Mutating a minibinder against TsaE

Target, the tRNA threonylcarbamoyladenosine biosynthesis protein TsaE from Alphaproteobacteria: METWGASELAGEAETAAAARRLAPLLRPGDCLLLSGEIGAGKSTFARALIRAALGDEEAEVPSPTFTLVQPYAAPVAEIWHADLYRLGDPGEVAELGLWEALEDGAICLIEWPERLEGSTPVGALHLHLQAGEHAHRLALSGPQAWRDRLEAAFDPV

Starting binder, 88 residues: SVEELRRQLAQFSDEQVLAIFKAQMEMFLFSGGPAIRKLRAHVEALIQLKSAEEILRRVEQYPDEEDRAFFLRQLRRVVRRLRRRRAQ

Co-folded model of the target and the binder:
Amino acid sequence: METWGASELAGEAETAAAARRLAPLLRPGDCLLLSGEIGAGKSTFARALIRAALGDEEAEVPSPTFTLVQPYAAPVAEIWHADLYRLGDPGEVAELGLWEALEDGAICLIEWPERLEGSTPVGALHLHLQAGEHAHRLALSGPQAWRDRLEAAFDPV
Amino acid sequence: SVEELRRQLAQFSDEQVLAIFKAQMEMFLFSGGPAIRKLRAHVEALIQLKSAEEILRRVEQYPDEEDRAFFLRQLRRVVRRLRRRRAQ
Repeated sequence: METWGASELAGEAETAAAARRLAPLLRPGDCLLLSGEIGAGKSTFARALIRAALGDEEAEVPSPTFTLVQPYAAPVAEIWHADLYRLGDPGEVAELGLWEALEDGAICLIEWPERLEGSTPVGALHLHLQAGEHAHRLALSGPQAWRDRLEAAFDPV
Repeated sequence: SVEELRRQLAQFSDEQVLAIFKAQMEMFLFSGGPAIRKLRAHVEALIQLKSAEEILRRVEQYPDEEDRAFFLRQLRRVVRRLRRRRAQ
């Protein structure tokens, strides 16, 4: 899968701003796969995205380290935030209600999607955050429909 | 339809349905977003009921269509989760 979008993110504020630009473009049934190393800005991105979608900049958005999932009721749809770092094997996702929520039109935002070992929803947007010395990099990949939707929000420089 | 959902819920014990429904509602209450703050009183009342049928009847009586749709979606999700467990 080829990267078709990239952005340089100078700091935490820029990571949050990128998430806020994406939030109004979300639609029911979207799945976003958020990868990157610890410290690459995944939680900052997820928190900003969820707060923007909720319309509540004071919302608590902790990573769901033990429950693995945390749903939110946003105007556009439910948003299910998943952090799969502690997932034992991909089959365990069935007990979380995540796929049932997606089937109902929830938006799923999944950190550590590699723990699914390739069992990811068809049509997902892939977002990869990479830490650098002076800036973080956000790389985007996914089907053409996502590229078309995001063209105005994430210019490839 | 609501009638199809009623039939589907009847395939499971109230204990099974209530356990999953209550857990789902409590997860949403934890999030605290604006929509769930509006629904808090409804959530708190529904999780005290003792049967799936009573929950469904109460949900049908709510005047706001968005509120009804939210709770019906939750009940449909409960059915799907229980069916998946039964198939395993």

The site had two parts. Binder M27 and F28, on helix 2, lay against a target strand running from V69 to A73. Arginines on binder helix 5 faced an acidic patch formed by target E78, E100, E103 and D104. Nothing was measured in the lab: all structures and outcomes were computed predictions. Each mutant was built on, and compared with, the best design so far, called the reference.

1. The A35M mutant was predicted to bind just as the reference did. Alanine and methionine both rested against target A73 from binder helix 3, so the longer side chain found no new partner. The mutation was not kept.

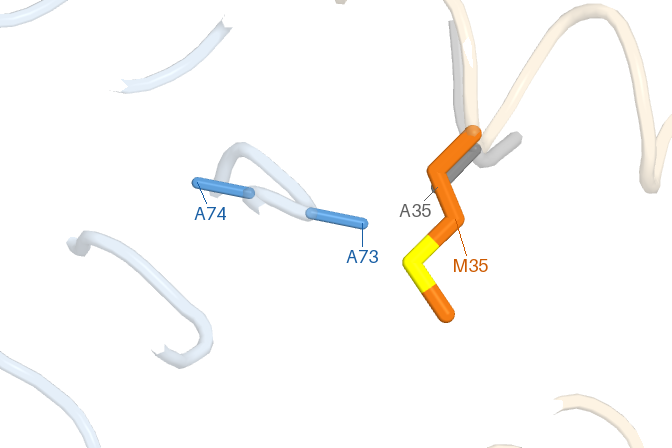
Binder A35M beside target A73 and A74, with the old side chain gray, the new one orange and target residues blue. The close-ups each come from a single predicted structure, whose polar contacts are dashed; the discussion ignores those that don't recur across predictions.

2. With S31G, the predicted hold on the target became tighter. The loop serine had leaned on target Y72, whereas glycine only grazed Q70, P71 and Y72. Elsewhere, binder R84 gained contact with target A94. Glycine may have let the loop settle more comfortably against the strand. This mutant became the reference.

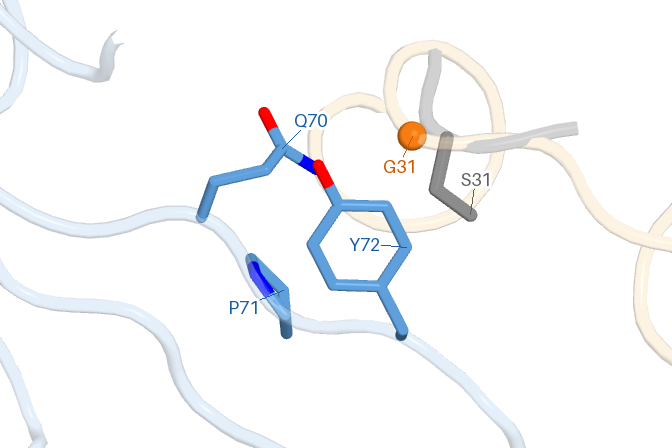
Binder S31G with target Q70, P71 and Y72.

3. R84V brought no real departure from the reference in predicted affinity. The arginine had touched target A94 and formed salt bridges with E100 and E103, while valine merely brushed A94 and E100. Exposed salt bridges compete with water and can contribute little, as these apparently did. The reference stayed.

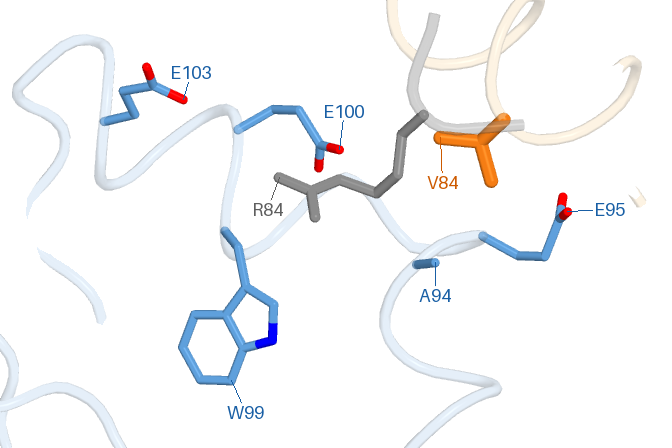
Binder R84V near target A94, E100 and E103.

4. In predicted binding, the F28R+R80Q variant was severely impaired. Binder F28 had nestled among target P71, Y72, A73 and E78, and R80 had paired with D104. The mutant could not be placed reliably on the target. Burying a charge in place of a ring, losing the salt bridge, or both could have been responsible.

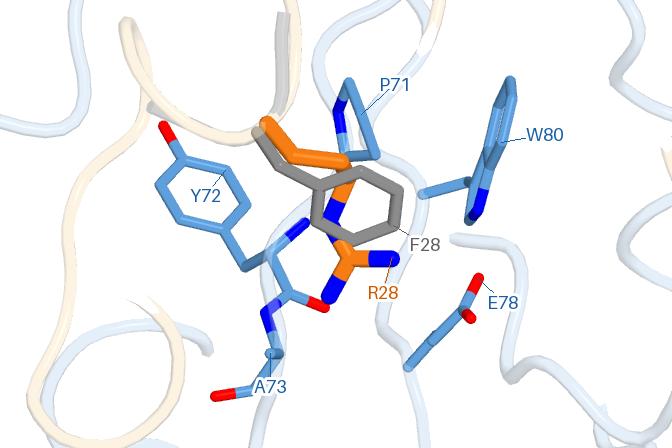
Binder F28R, laid onto the reference pose, with target P71, Y72, A73, E78 and W80.

5. As a result of R73A+R85Y, much of the predicted affinity was lost. Binder R73 had formed a salt bridge with target E78 and lain against D104, while R85 had paired with E95. Neither replacement kept a consistent contact, and target W80 now touched binder M27 instead of R77. Removing positive charge opposite an acidic surface was a plausible cause, though the two mutations' shares were unresolved.

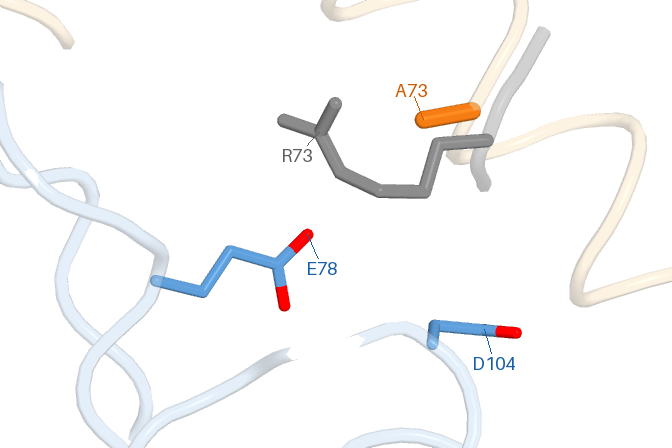
Binder R73A with target E78 and D104.

6. The R73H mutant was expected to bind less avidly than the reference. Histidine still touched target D104 but lost the salt bridge to E78, and binder A35, R77 and R84 lost contacts too. This single mutation suggested that position 73 needed arginine's reach and charge, since histidine is shorter and mostly neutral.

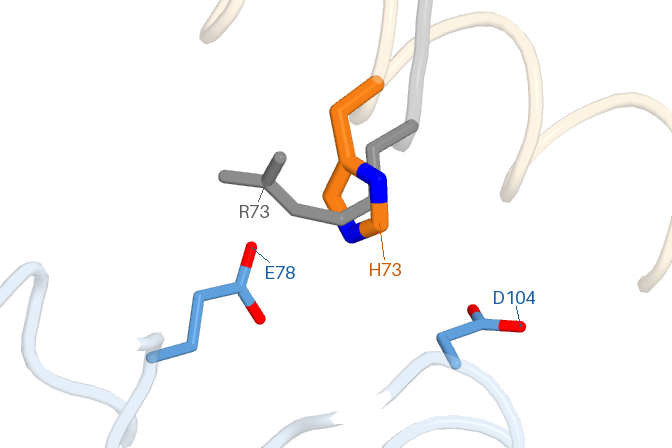
Binder R73H with target E78 and D104.

7. F28I+I47L made the modelled hold far looser. Binder I47 had made no lasting contact with the target, whereas F28 had sat in the middle of the strand site. No dependable binding arrangement emerged. Branched isoleucine may have been a poor substitute for a flat ring, although an effect of I47L on the binder's fold could not be excluded.

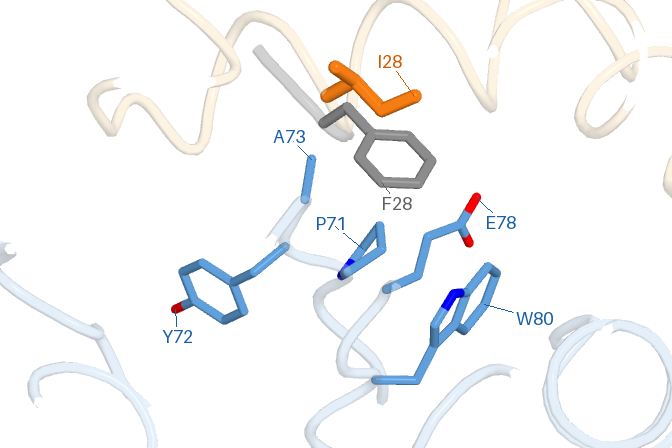
Binder F28I, laid onto the reference pose, with target P71, Y72, A73, E78 and W80.

8. G32S caused a steep decline in predicted affinity. The loop glycine had only skimmed target Y72, and serine had no stable partner. Binder R77 lost target W80 to M27, and R84 lost A94. So faint a direct contact could hardly explain the drop. More likely, the loop needed a backbone conformation that glycine adopts easily and serine does not.

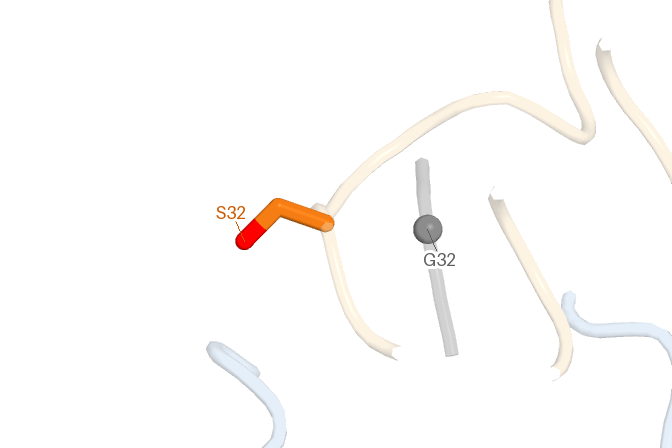
Binder G32S, with the old binder laid onto the new pose and no target residue near enough to draw.

9. Binding by the F28K+R77L variant was predicted to be badly impaired. Besides replacing the ring at 28, it removed an arginine that had paired with target E78 and D104 and lain along W80, E100 and A101. The model found no convincing complex. Lysine put a charge in a largely nonpolar spot and leucine took one from an acidic spot, so either could have done the damage.

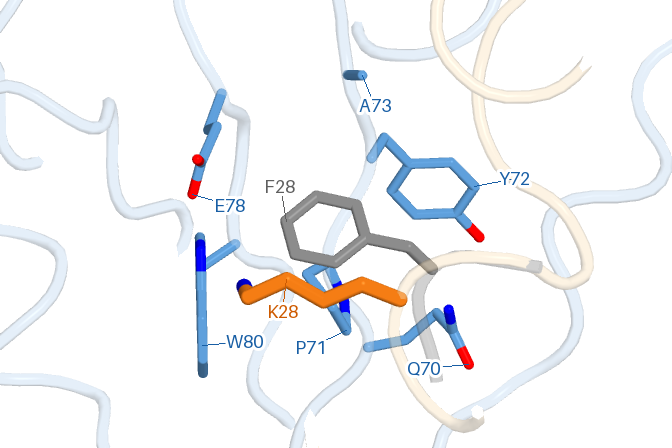
Binder F28K, laid onto the reference pose, with target Q70 to A73, E78 and W80.

10. With R84S, predicted affinity was neither gained nor lost. Serine gave up the arginine's contacts with target A94, E100 and E103 and made no steady ones of its own. Together with R84V, this indicated that position 84 was tolerant. The reference still carried only S31G.

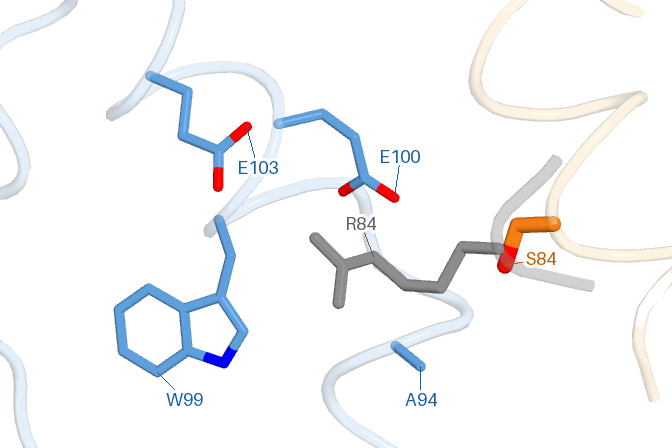
Binder R84S near target A94, E100 and E103.

11. The M27L+A35F mutant was expected to bind more avidly than the reference. Leucine kept position 27's contact with target P71 and its hydrogen bond to the Q70 backbone contact site, while trading V69 for T67. Phenylalanine, like alanine before it, rested on target A73, and binder R84 lost A94. Better nonpolar fit along the strand was a reasonable inference, but neither mutation was tested alone. Both entered the reference.

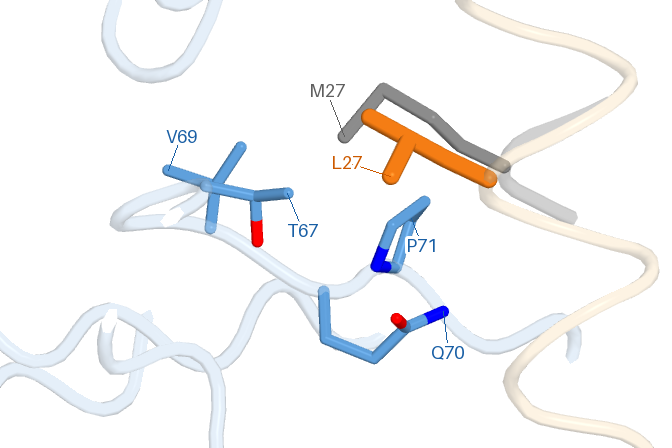
Binder M27L with target T67, V69, Q70 and P71.

12. Under R77N+R81F, the predicted grip on the target was much looser. Binder R77 had bridged target E78 and D104, while R81 had hydrogen-bonded to the E95 backbone and lain against G97 and E100. The mutant had no trustworthy docked position. Asparagine is short and neutral and phenylalanine cannot donate that hydrogen bond, so both were probably poor matches for the acidic patch.

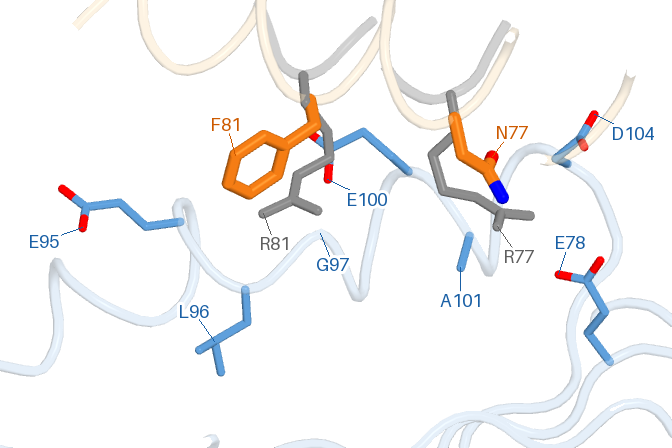
Binder R77N+R81F with target E78, E95, G97, E100 and D104.

13. G33D left predicted affinity level with the reference. Glycine had been in marginal contact with target L54 and D56. Aspartate settled against Y72 and A73 and hydrogen-bonded to the A73 backbone. Binder F30 gained target Q70, but F28 lost A73, so gains and losses may have cancelled. The mutation was not kept.

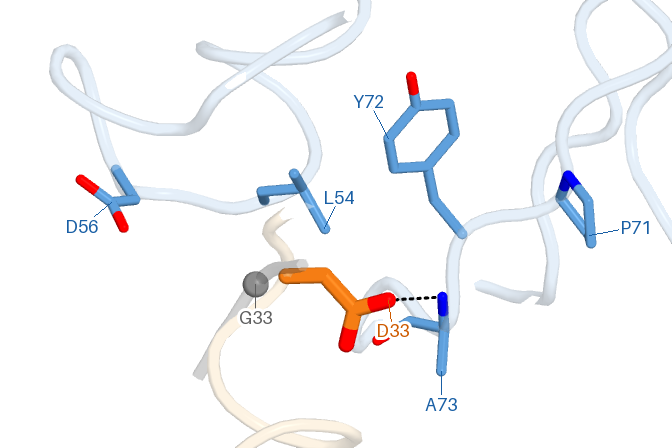
Binder G33D with target L54, D56, Y72 and A73.

14. The G31I+R80N variant was heavily impaired in predicted binding. Binder G31 had lain just within reach of target P62, Q70 and Y72, and R80 had formed salt bridges with E103 and D104. No credible placement was found. Isoleucine may have crowded the loop, consistent with glycine outperforming serine there, but the lost charge could also have been responsible.

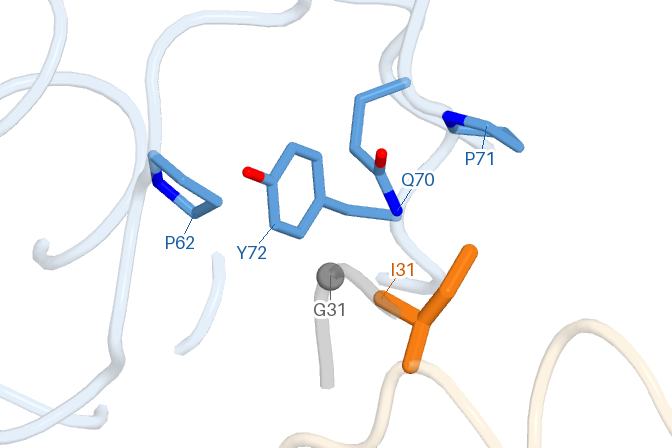
Binder G31I with target P62, Q70, P71 and Y72.

15. Through R77T, predicted affinity was lost. Threonine scarcely reached target E100 and D104, giving up the arginine's salt bridges and its contacts with W80 and A101. Binder R76 now paired with D104, R80 touched E100 and F70 touched A73, but these did not compensate. Position 77 appeared to need a long, positively charged side chain.

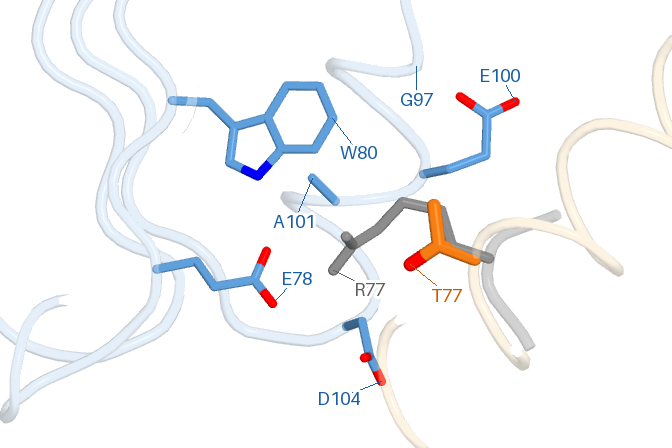
Binder R77T with target E78, W80, E100, A101 and D104.

16. The A19G+F30A mutant was predicted to bind more avidly than the reference. Position 19 had no persistent target contact before or after. Binder F30 had rested on target P62, whereas alanine only lightly touched E60, P62 and Q70. These contacts did not explain the gain. Removing the ring may have let the neighbouring loop approach the target, but A19G could also have contributed. Both mutations were carried forward.

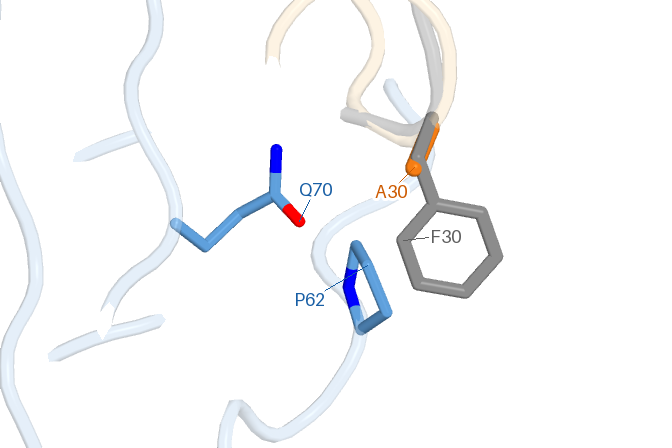
Binder F30A with target P62 and Q70.

17. G33D+R83A loosened the predicted hold. Where glycine had grazed target L54, D56 and A59, aspartate lay against L54, Y72 and A73 and again bonded to the A73 backbone. Position 83 had no regular partner either way. Binder I36 gained target A73, but F28 lost it, R80 lost its hydrogen bond to the E100 backbone, and R81 lost G97. Since G33D had been neutral earlier, the decline could have reflected R83A, the changed reference, or their combination.

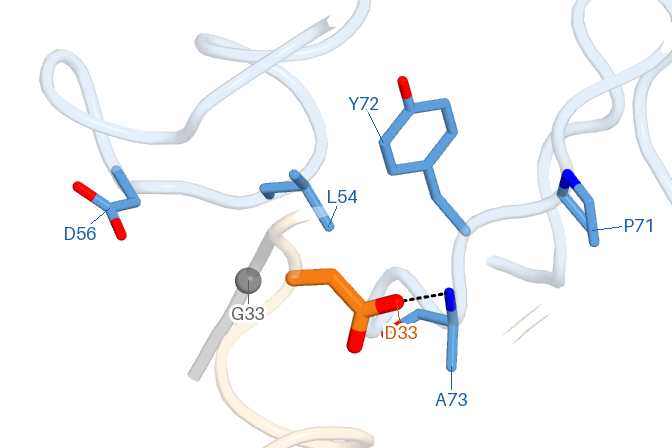
Binder G33D with target L54, D56, Y72 and A73.

The best design was mutant 16, carrying A19G+M27L+F30A+S31G+A35F, and it was predicted to bind far better than the start: SVEELRRQLAQFSDEQVLGIFKAQMELFLAGGGPFIRKLRAHVEALIQLKSAEEILRRVEQYPDEEDRAFFLRQLRRVVRRLRRRRAQ

Its interface was modelled with confidence and included a backbone-to-backbone hydrogen bond between binder G32 and target E60, with binder P34 and R37 meeting target D56.

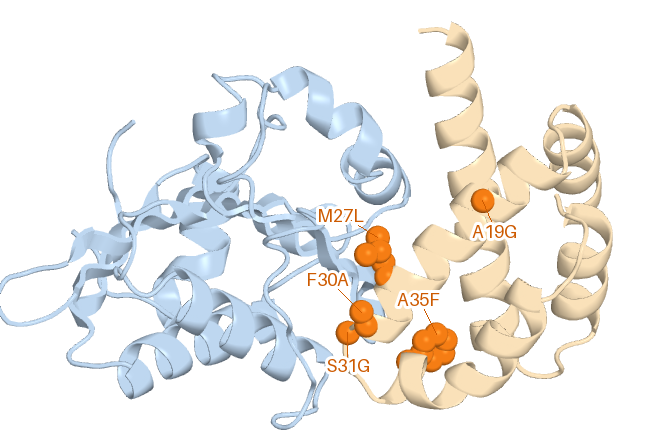
The final complex, with the target pale blue, the binder pale orange and side chains that differ from the start as orange spheres.

For this target, the predictions favored a nonpolar face on the strand, a compact loop and a positive helix over the acidic patch. On the strand, that meant keeping binder F28 against target P71 to A73, flanked by L27 and F35. Every mutant that replaced F28 fared far worse, though each carried a second mutation. In the loop, the predictions favored glycine at 31 and 32, with alanine at 30 alongside G19. On helix 5, the clearest needs were arginines at 73 and 77, facing target E78 and D104. Binder R80, R81 and R85 looked worth keeping on evidence from double mutants only, while R84 was replaceable. The changes to avoid were shortening or neutralizing the central arginines, removing the ring at 28, and adding side chains at 31 or 32.